Mutations in a minibinder against a Bacillales glyoxalase

A phenylalanine on one strand of the target, a glyoxalase from Bacillales, marks the site for this 63-residue minibinder. Hydrophobic loop residues lie around it, with glutamates and a lysine nearby.

Target sequence: MNMIKGLLHAQITIPTGAEKEARAFYCDVLGLEEVSKPASLIDREGFWLKAGDRTLFVGVSDTEGRNAYLSYEVANIDDMRERLQSYGILLKECKAIPDYERFECFDPFGNILEFIMPISAFTYCS

Starting binder: MTEEEQAVAIFKSASDEELDEVYEQLLDGNFIVEINGKEASFKSRRVIRAFLRIRFERIRERQ

Predicted complex (target, then binder):
């Protein structure tokens, strides 16, 4: 039996007063859906986003901490690249990893986003 | 004026093209850049964050 059952959510941080700007990036540019705060966390500043089967907490903190580096699996990496570029977001094309395409960018707060897609097309045929 | 405040003033006065060039330098890991003959340093996360927020606001204005 695994002692860790899985990840509950991921968190990134933004400065005080930056929620509107963060929504402009994460909801408008990236297209993530905002969801209601969990009841147990209703008192925490910030907002919650749905990313597939997981949630992302965009939390407010002015304390000096490390920027997040999160990987986002995408269904079509060329579509994501085109969308980000159409908003003027410049991308770092990363060295290929076997069976994956990926690239990186910054959010407006210094958090790093990696977008990644499996390229494995191995098909069993007779 | 602090070094941080000087850097922010430089970013706010820069053209969109100059901000794009600085962003490309940051992507390449270069943390000392020159804008209009003035040197700006990304010594702190607050300066990096300020730059990225200024640039993002300009991107939104272009949309």
């Amino acid at each position: 039996m695994n002692m860790i059952k899985g990840l509950l959510h991921a968190q990134i941080t933004i400065p005080t007063g930056a929620e509107k700007e963060a929504r402009a990036f994460y909801c408008d540019v990236l297209g993530l859906e905002e969801v209601s705060k969990p009841a147990s966390l209703i008192d925490r500043e910030g907002f919650w986003l749905k990313a597939g089967d997981r949630t992302l907490f965009v939390g407010v903190s002015d304390t000096e901490g490390r920027n997040a580096y999160l990987s986002y699996e995408v269904a079509n990496i060329d579509d994501m690249r085109e969308r980000l570029q159409s908003y003027g977001i410049l991308l770092k094309e990363c060295k290929a990893i076997p069976d994956y395409e990926r690239f990186e960018c910054f959010d407006p707060f210094g958090n790093i986003l990696e977008f990644i897609m499996p390229i494995s097309a191995f098909t069993y045929c007779s | 004026m602090t070094e941080e405040e000087q850097a922010v003033a430089i970013f706010k006065s820069a053209s969109d093209e100059e901000l794009d060039e600085v962003y490309e330098q940051l992507l390449d890991g270069n943390f000392i850049v020159e804008i209009n003959g003035k040197e700006a340093s990304f010594k702190s996360r607050r300066v990096i964050r300020a730059f990225l927020r200024i640039r993002f606001e300009r991107i939104r204005e272009r949309q």

At the start, Tyr23, Leu26 and Leu27 of the binder's second helix gather around this residue, target Phe106. The binder's third helix brings Phe56 to a hydrophobic patch and several arginines to more polar surfaces. All structures and outcomes here come from computation, with no assay behind them. Each step mutates the baseline, the best binder so far, and is compared with it.

The first step puts isoleucine in place of Arg53, in the third helix, and the design is far less likely to bind, by the model. The arginine forms a salt bridge with target Glu21 and lies against Pro108 and Phe109. With isoleucine the binder cannot be placed reliably, perhaps because that charge pair is gone. Arg53 stays.

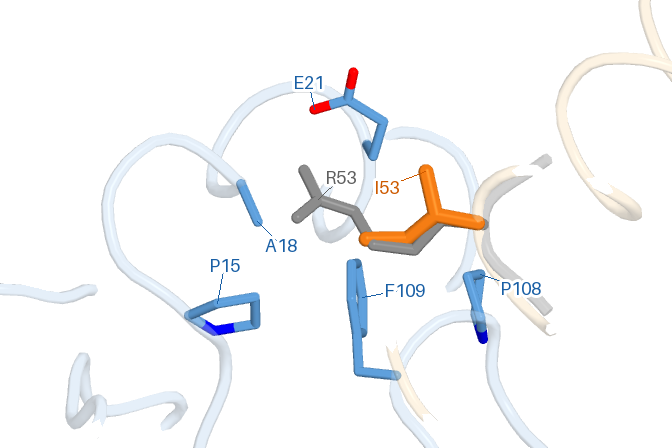
Isoleucine (orange) in place of binder Arg53 (gray), with target residues including Glu21, Pro108 and Phe109 in blue. Each close-up shows one of several predicted models, with close polar atoms joined by dashes; the discussion ignores those that don't recur across predictions.

With valine in place of Ile48, also in the third helix, the binder is predicted to bind more tightly. Neither side chain touches the target consistently, and binder Gln63 loses contact with target Tyr87, so the contacts do not explain the gain. Val48 enters the baseline.

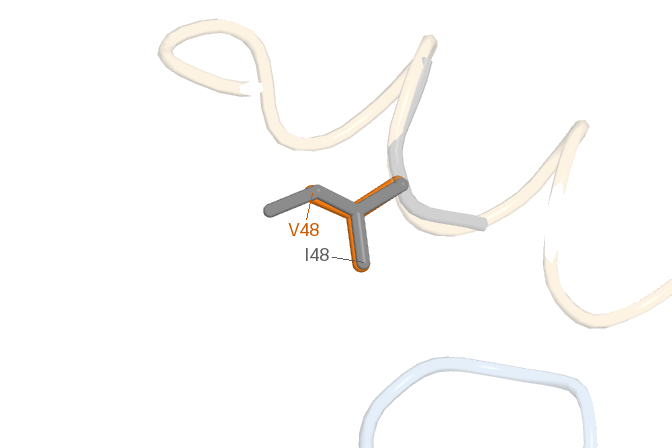
Valine in place of binder Ile48, with no target residue near enough to draw.

The next step combines leucine in place of Glu24, arginine in place of Lys43 and alanine in place of Leu52, and predicted binding tightens. In the second helix, Leu24 keeps the contact with target Leu90 and adds Lys92. Ala52 touches target Phe109, whereas the larger leucine meets Phe106 and Pro108. Loop position 43 has no lasting contact either way.

Binder Leu27 also gains target Glu104 and Ile112, and binder Ser44 hydrogen-bonds to target Glu64, although binder Arg49 and Arg53 lose some contacts. The helices may be settling differently, but no single mutation can be credited. All three are kept.

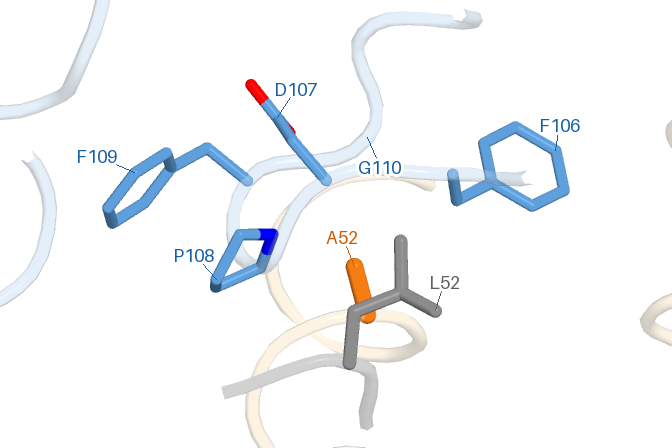
Alanine in place of binder Leu52, beside target Phe106, Pro108 and Phe109.

Histidine in place of Arg49 makes binding much less likely, by the model. From the third helix, the arginine hydrogen-bonds to target Thr13 and the Ser61 backbone while resting on Ile14 and Pro15. Histidine is probably too short to do the same, and no dependable complex emerges. The baseline is unchanged.

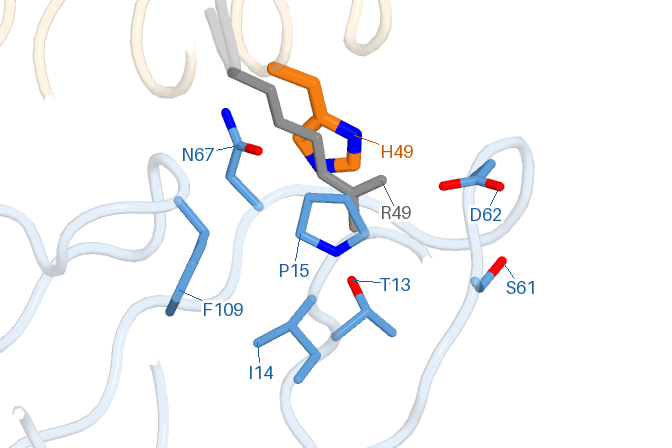
Histidine in place of binder Arg49, near target Thr13, Ile14, Pro15 and Ser61.

A design with glutamine in place of Phe31 and tryptophan in place of Phe56 is predicted to bind more tightly, and becomes the baseline. The tryptophan retains target Ile89 and Pro108, trades Asp107 for Phe25 and hydrogen-bonds to Glu21, as its ring nitrogen allows. Loop position 31 has no stable target contact before or after, but this step cannot separate the two effects.

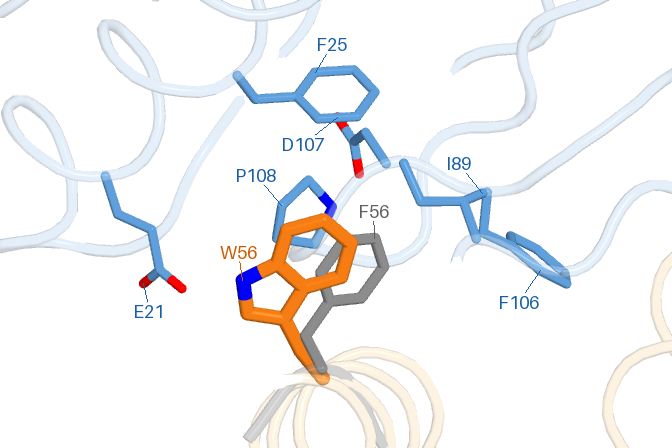
Tryptophan in place of binder Phe56, among target Glu21, Phe25, Ile89 and Pro108.

Serine in place of Ala50 leaves predicted binding about the same. This third-helix position does not engage the target with either side chain, and alanine is retained.

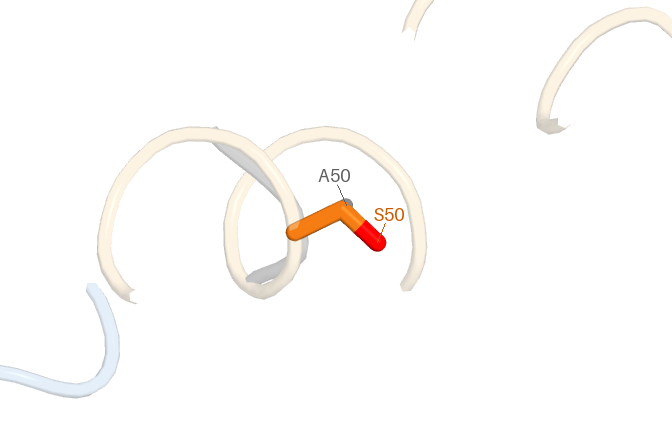
Serine in place of binder Ala50, with no target residue within drawing range.

With phenylalanine in place of Leu27, the model finds binding far less likely. The leucine fits among target Lys92, Glu104, Cys105, Phe106 and Ile112, where a rigid ring may be too bulky. The mutant has no trustworthy position on the target and is dropped.

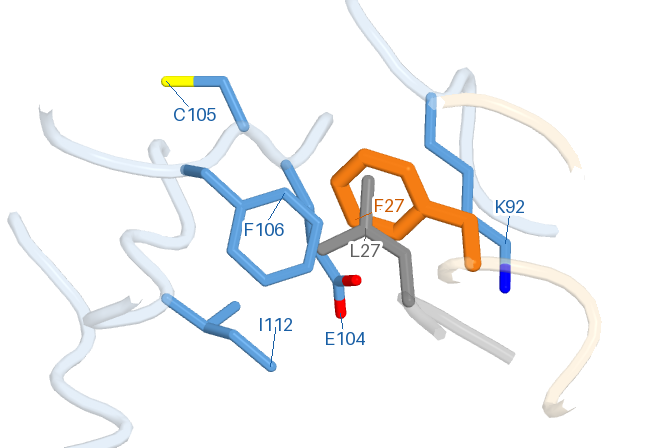
Phenylalanine in place of binder Leu27, facing target Lys92, Glu104, Phe106 and Ile112.

Isoleucine in place of Ala40, on the binder's second strand, makes little difference to predicted binding. Neither residue holds a target contact. A salt bridge appears between binder Arg60 and target Glu21 without evident benefit, and the baseline stands.

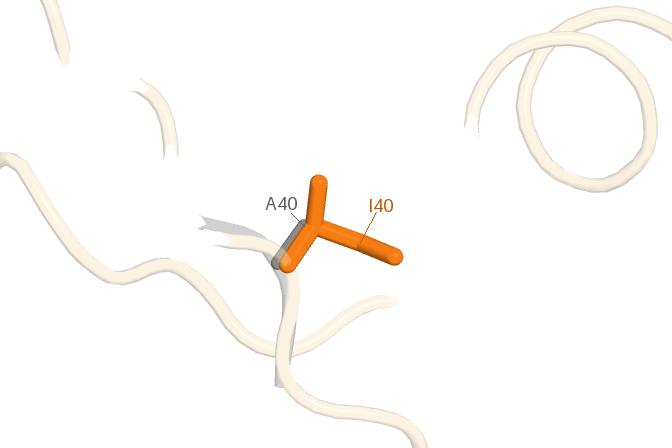
Isoleucine in place of binder Ala40, with no target residue close enough to show.

Methionine in place of Leu27 gives a design predicted to bind more weakly. It keeps most of the leucine's neighbours and adds a backbone hydrogen bond to target Lys92, but it loses Ile112, and binder Leu24 slips off Lys92. Taken with the phenylalanine result, this suggests that leucine's compact, branched shape matters beyond its hydrophobicity. Leu27 remains.

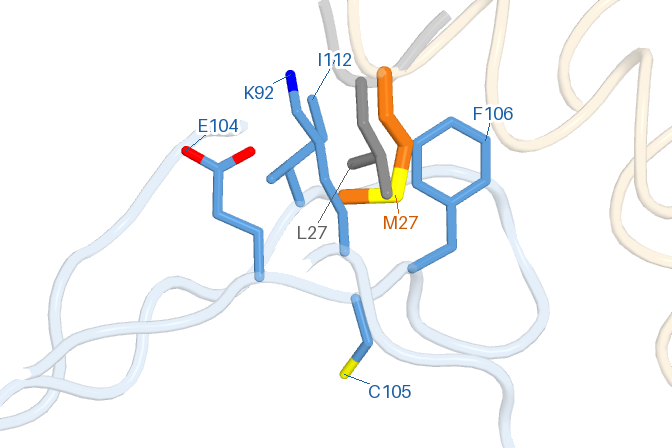
Methionine in place of binder Leu27, near target Lys92, Phe106 and Ile112.

Tyrosine in place of Arg45 together with glutamate in place of Arg49 is far less likely to bind, by the model. In the baseline, Arg45 hydrogen-bonds to target Thr13 and the Thr63 backbone and lies along Glu64, Gly65 and Asn67, while Arg49 shares Thr13. The mutant's placement is uncertain, plausibly because it removes long hydrogen-bond donors and brings negative charge near an acidic loop. Both arginines stay.

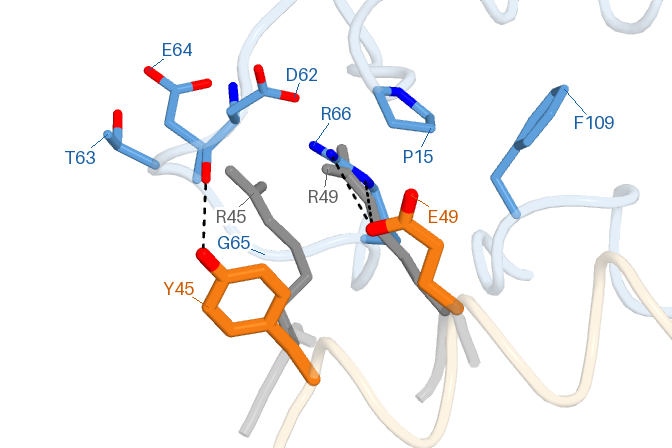
Tyrosine and glutamate in place of binder Arg45 and Arg49, near target Pro15, Thr63, Glu64 and Gly65.

Proline in place of Val48, serine in place of Ala50 and histidine in place of Ala52 together weaken predicted binding. His52 reaches target Phe106 and Gly110 as well as Phe109, and Pro48, like valine, only grazes Asn67. However, binder Ser44 and Arg45 lose hydrogen bonds to target Glu64, and Arg45 also loses Thr13. Proline may distort the third helix, or histidine may displace it. None is carried forward.

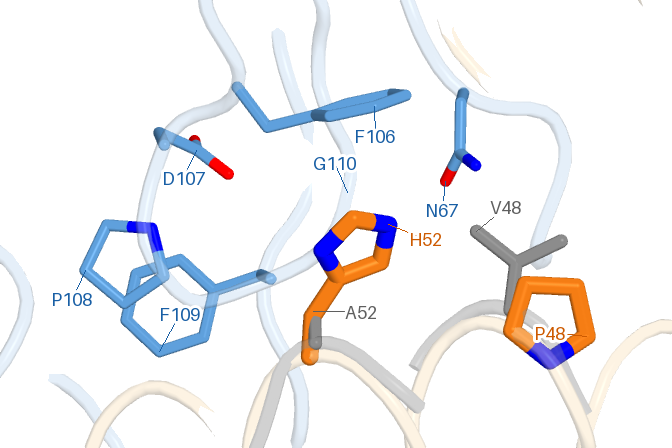
Histidine and proline in place of binder Ala52 and Val48, near target Asn67, Phe106, Phe109 and Gly110.

With glutamine in place of Arg55, the design is about as likely to bind as before, by the model. This third-helix arginine only brushes target Leu90, so little is lost when glutamine lets go. Binder Ile59 gains target Ile89 and binder Arg60 pairs with target Glu21, but the mutation is not adopted.

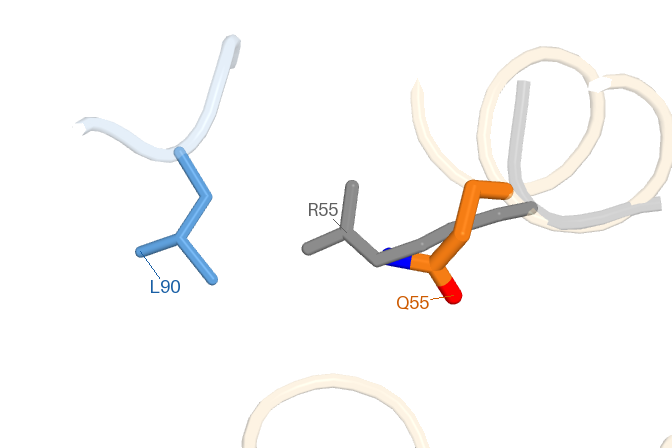
Glutamine in place of binder Arg55, next to target Leu90.

Valine in place of Leu24, phenylalanine in place of Leu26 and valine in place of Ile59 yield a design predicted to bind much more weakly. Val24 hardly reaches target Leu90 and loses Lys92. Phe26 adds target Ile112 to Phe106, Val59 keeps target Gly88, and binder Arg45 loses its bond to target Thr13. Thinner packing at position 24 is one possible cause, and the baseline holds.

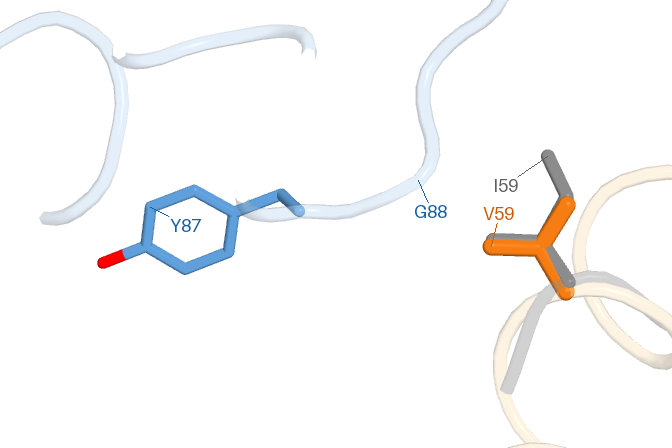
Valine in place of binder Ile59, beside target Tyr87 and Gly88.

Binding is far less likely, by the model, with valine in place of Leu24, alanine in place of Arg45 and histidine in place of Arg60. Val24 only skims target Lys92, and His60 gives up a faint contact with target Glu21. Ala45 retains just target Gly65 from the arginine's network, and binder Arg49 loses target Ile14. The lost hydrogen bonds and packing may both contribute. The set is discarded.

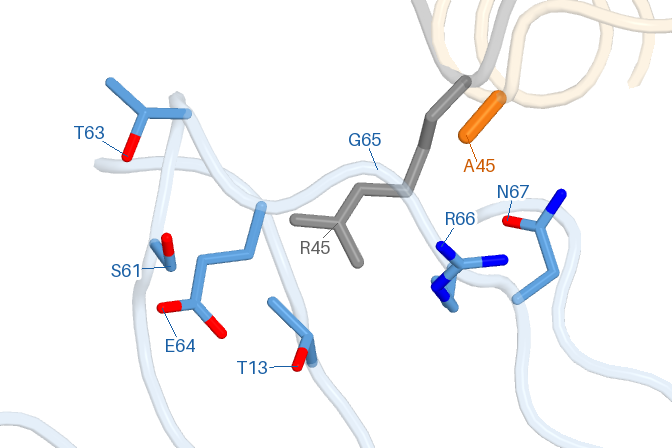
Alanine in place of binder Arg45, near target Thr13, Thr63, Glu64, Gly65 and Asn67.

Valine in place of Leu24 with lysine in place of Arg46 is predicted to bind more weakly, and is not kept. Lys46, in the third helix, fails to maintain the salt bridge with target Glu64, and Val24 makes only marginal contact with target Leu90. Valine's presence in three poorer designs suggests that it is too short here, although it is not tested alone.

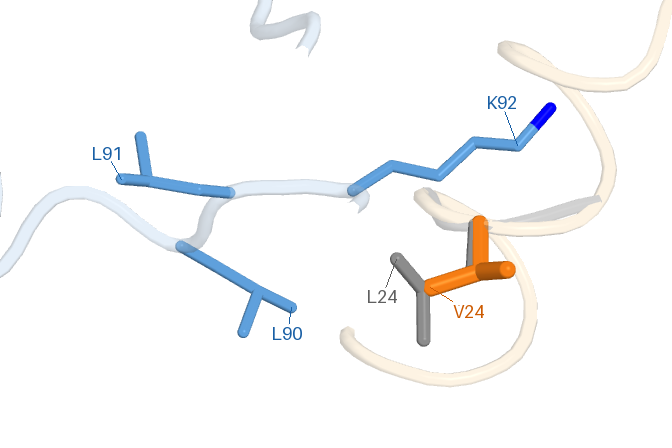
Valine in place of binder Leu24, over target Leu90, Leu91 and Lys92.

Tyrosine in place of Asp28 and glutamate in place of Trp56 sharply lower the modelled likelihood of binding. The first removes a salt bridge from the second helix to target Lys92. The second puts a charge where the ring meets target Phe25, Ile89 and Pro108, close to the like-charged Glu21. Either could explain why no convincing complex forms, and neither is kept.

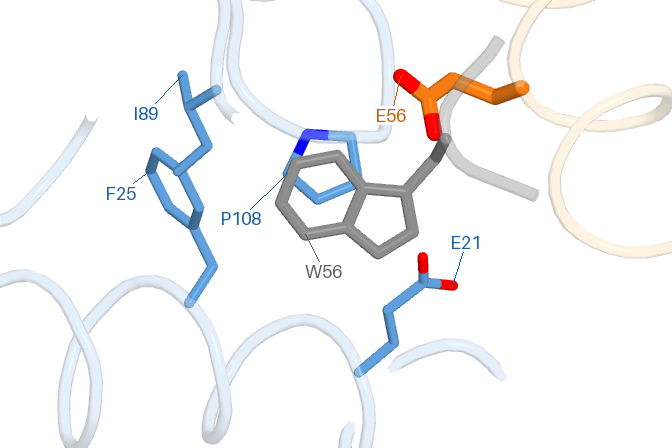
Glutamate in place of binder Trp56, among target Glu21, Phe25, Ile89 and Pro108.

With glutamine in place of Arg55 and phenylalanine in place of Trp56, the binder is predicted to bind more tightly, and both mutations are kept. Phe56 gives up target Glu21 and Phe25 and sits against Ile89, Phe106, Asp107 and Pro108, while Gln55 has no regular contact. Binder Asp28 gains packing against target Lys92, and binder Arg60 bridges to target Glu21.

Since Gln55 alone changes little, the gain probably depends on phenylalanine, at least in this pairing. The earlier gain with tryptophan may therefore owe more to the accompanying Gln31.

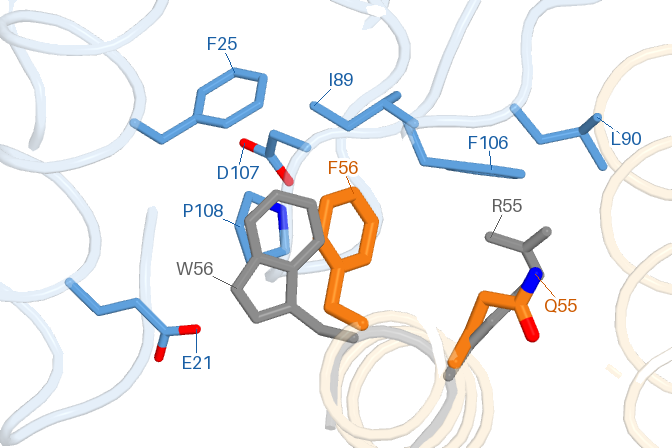
Phenylalanine and glutamine in place of binder Trp56 and Arg55, near target Ile89, Leu90, Phe106 and Pro108.

This design is the best overall and is far more likely to bind than the starting one, by the model, with a confidently predicted interface. It differs from the start at Leu24, Gln31, Arg43, Val48, Ala52 and Gln55.

Final binder: MTEEEQAVAIFKSASDEELDEVYLQLLDGNQIVEINGKEASFRSRRVVRAFARIQFERIRERQ

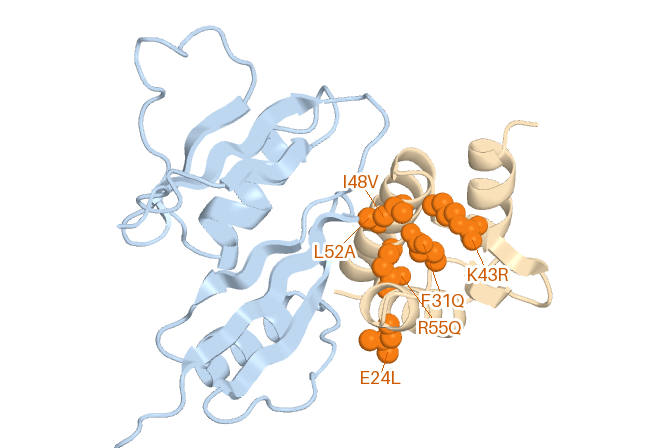
The final complex, with the target pale blue, the binder pale orange and side chains that differ from the start as orange spheres.

The predictions favor a binder whose second helix covers target Leu90, Lys92 and Phe106, using Tyr23 for backbone hydrogen bonds, leucines at 24, 26 and 27 for packing, and Asp28 for a salt bridge. On the third helix they favor arginines at 45, 46 and 49, facing target Thr13 and the stretch from Ser61 to Asn67, and phenylalanine at 56 against target Ile89 and Pro108. Arg53 is worth keeping, though the evidence comes only from the starting design, and alanine appears sufficient at 52.

The predictions disfavor phenylalanine or methionine at binder position 27, histidine at 49 and isoleucine at 53. On the less direct evidence of combined mutations, they also argue against valine at 24, replacing Arg45 or Arg46, proline within the third helix and a negative charge at 56.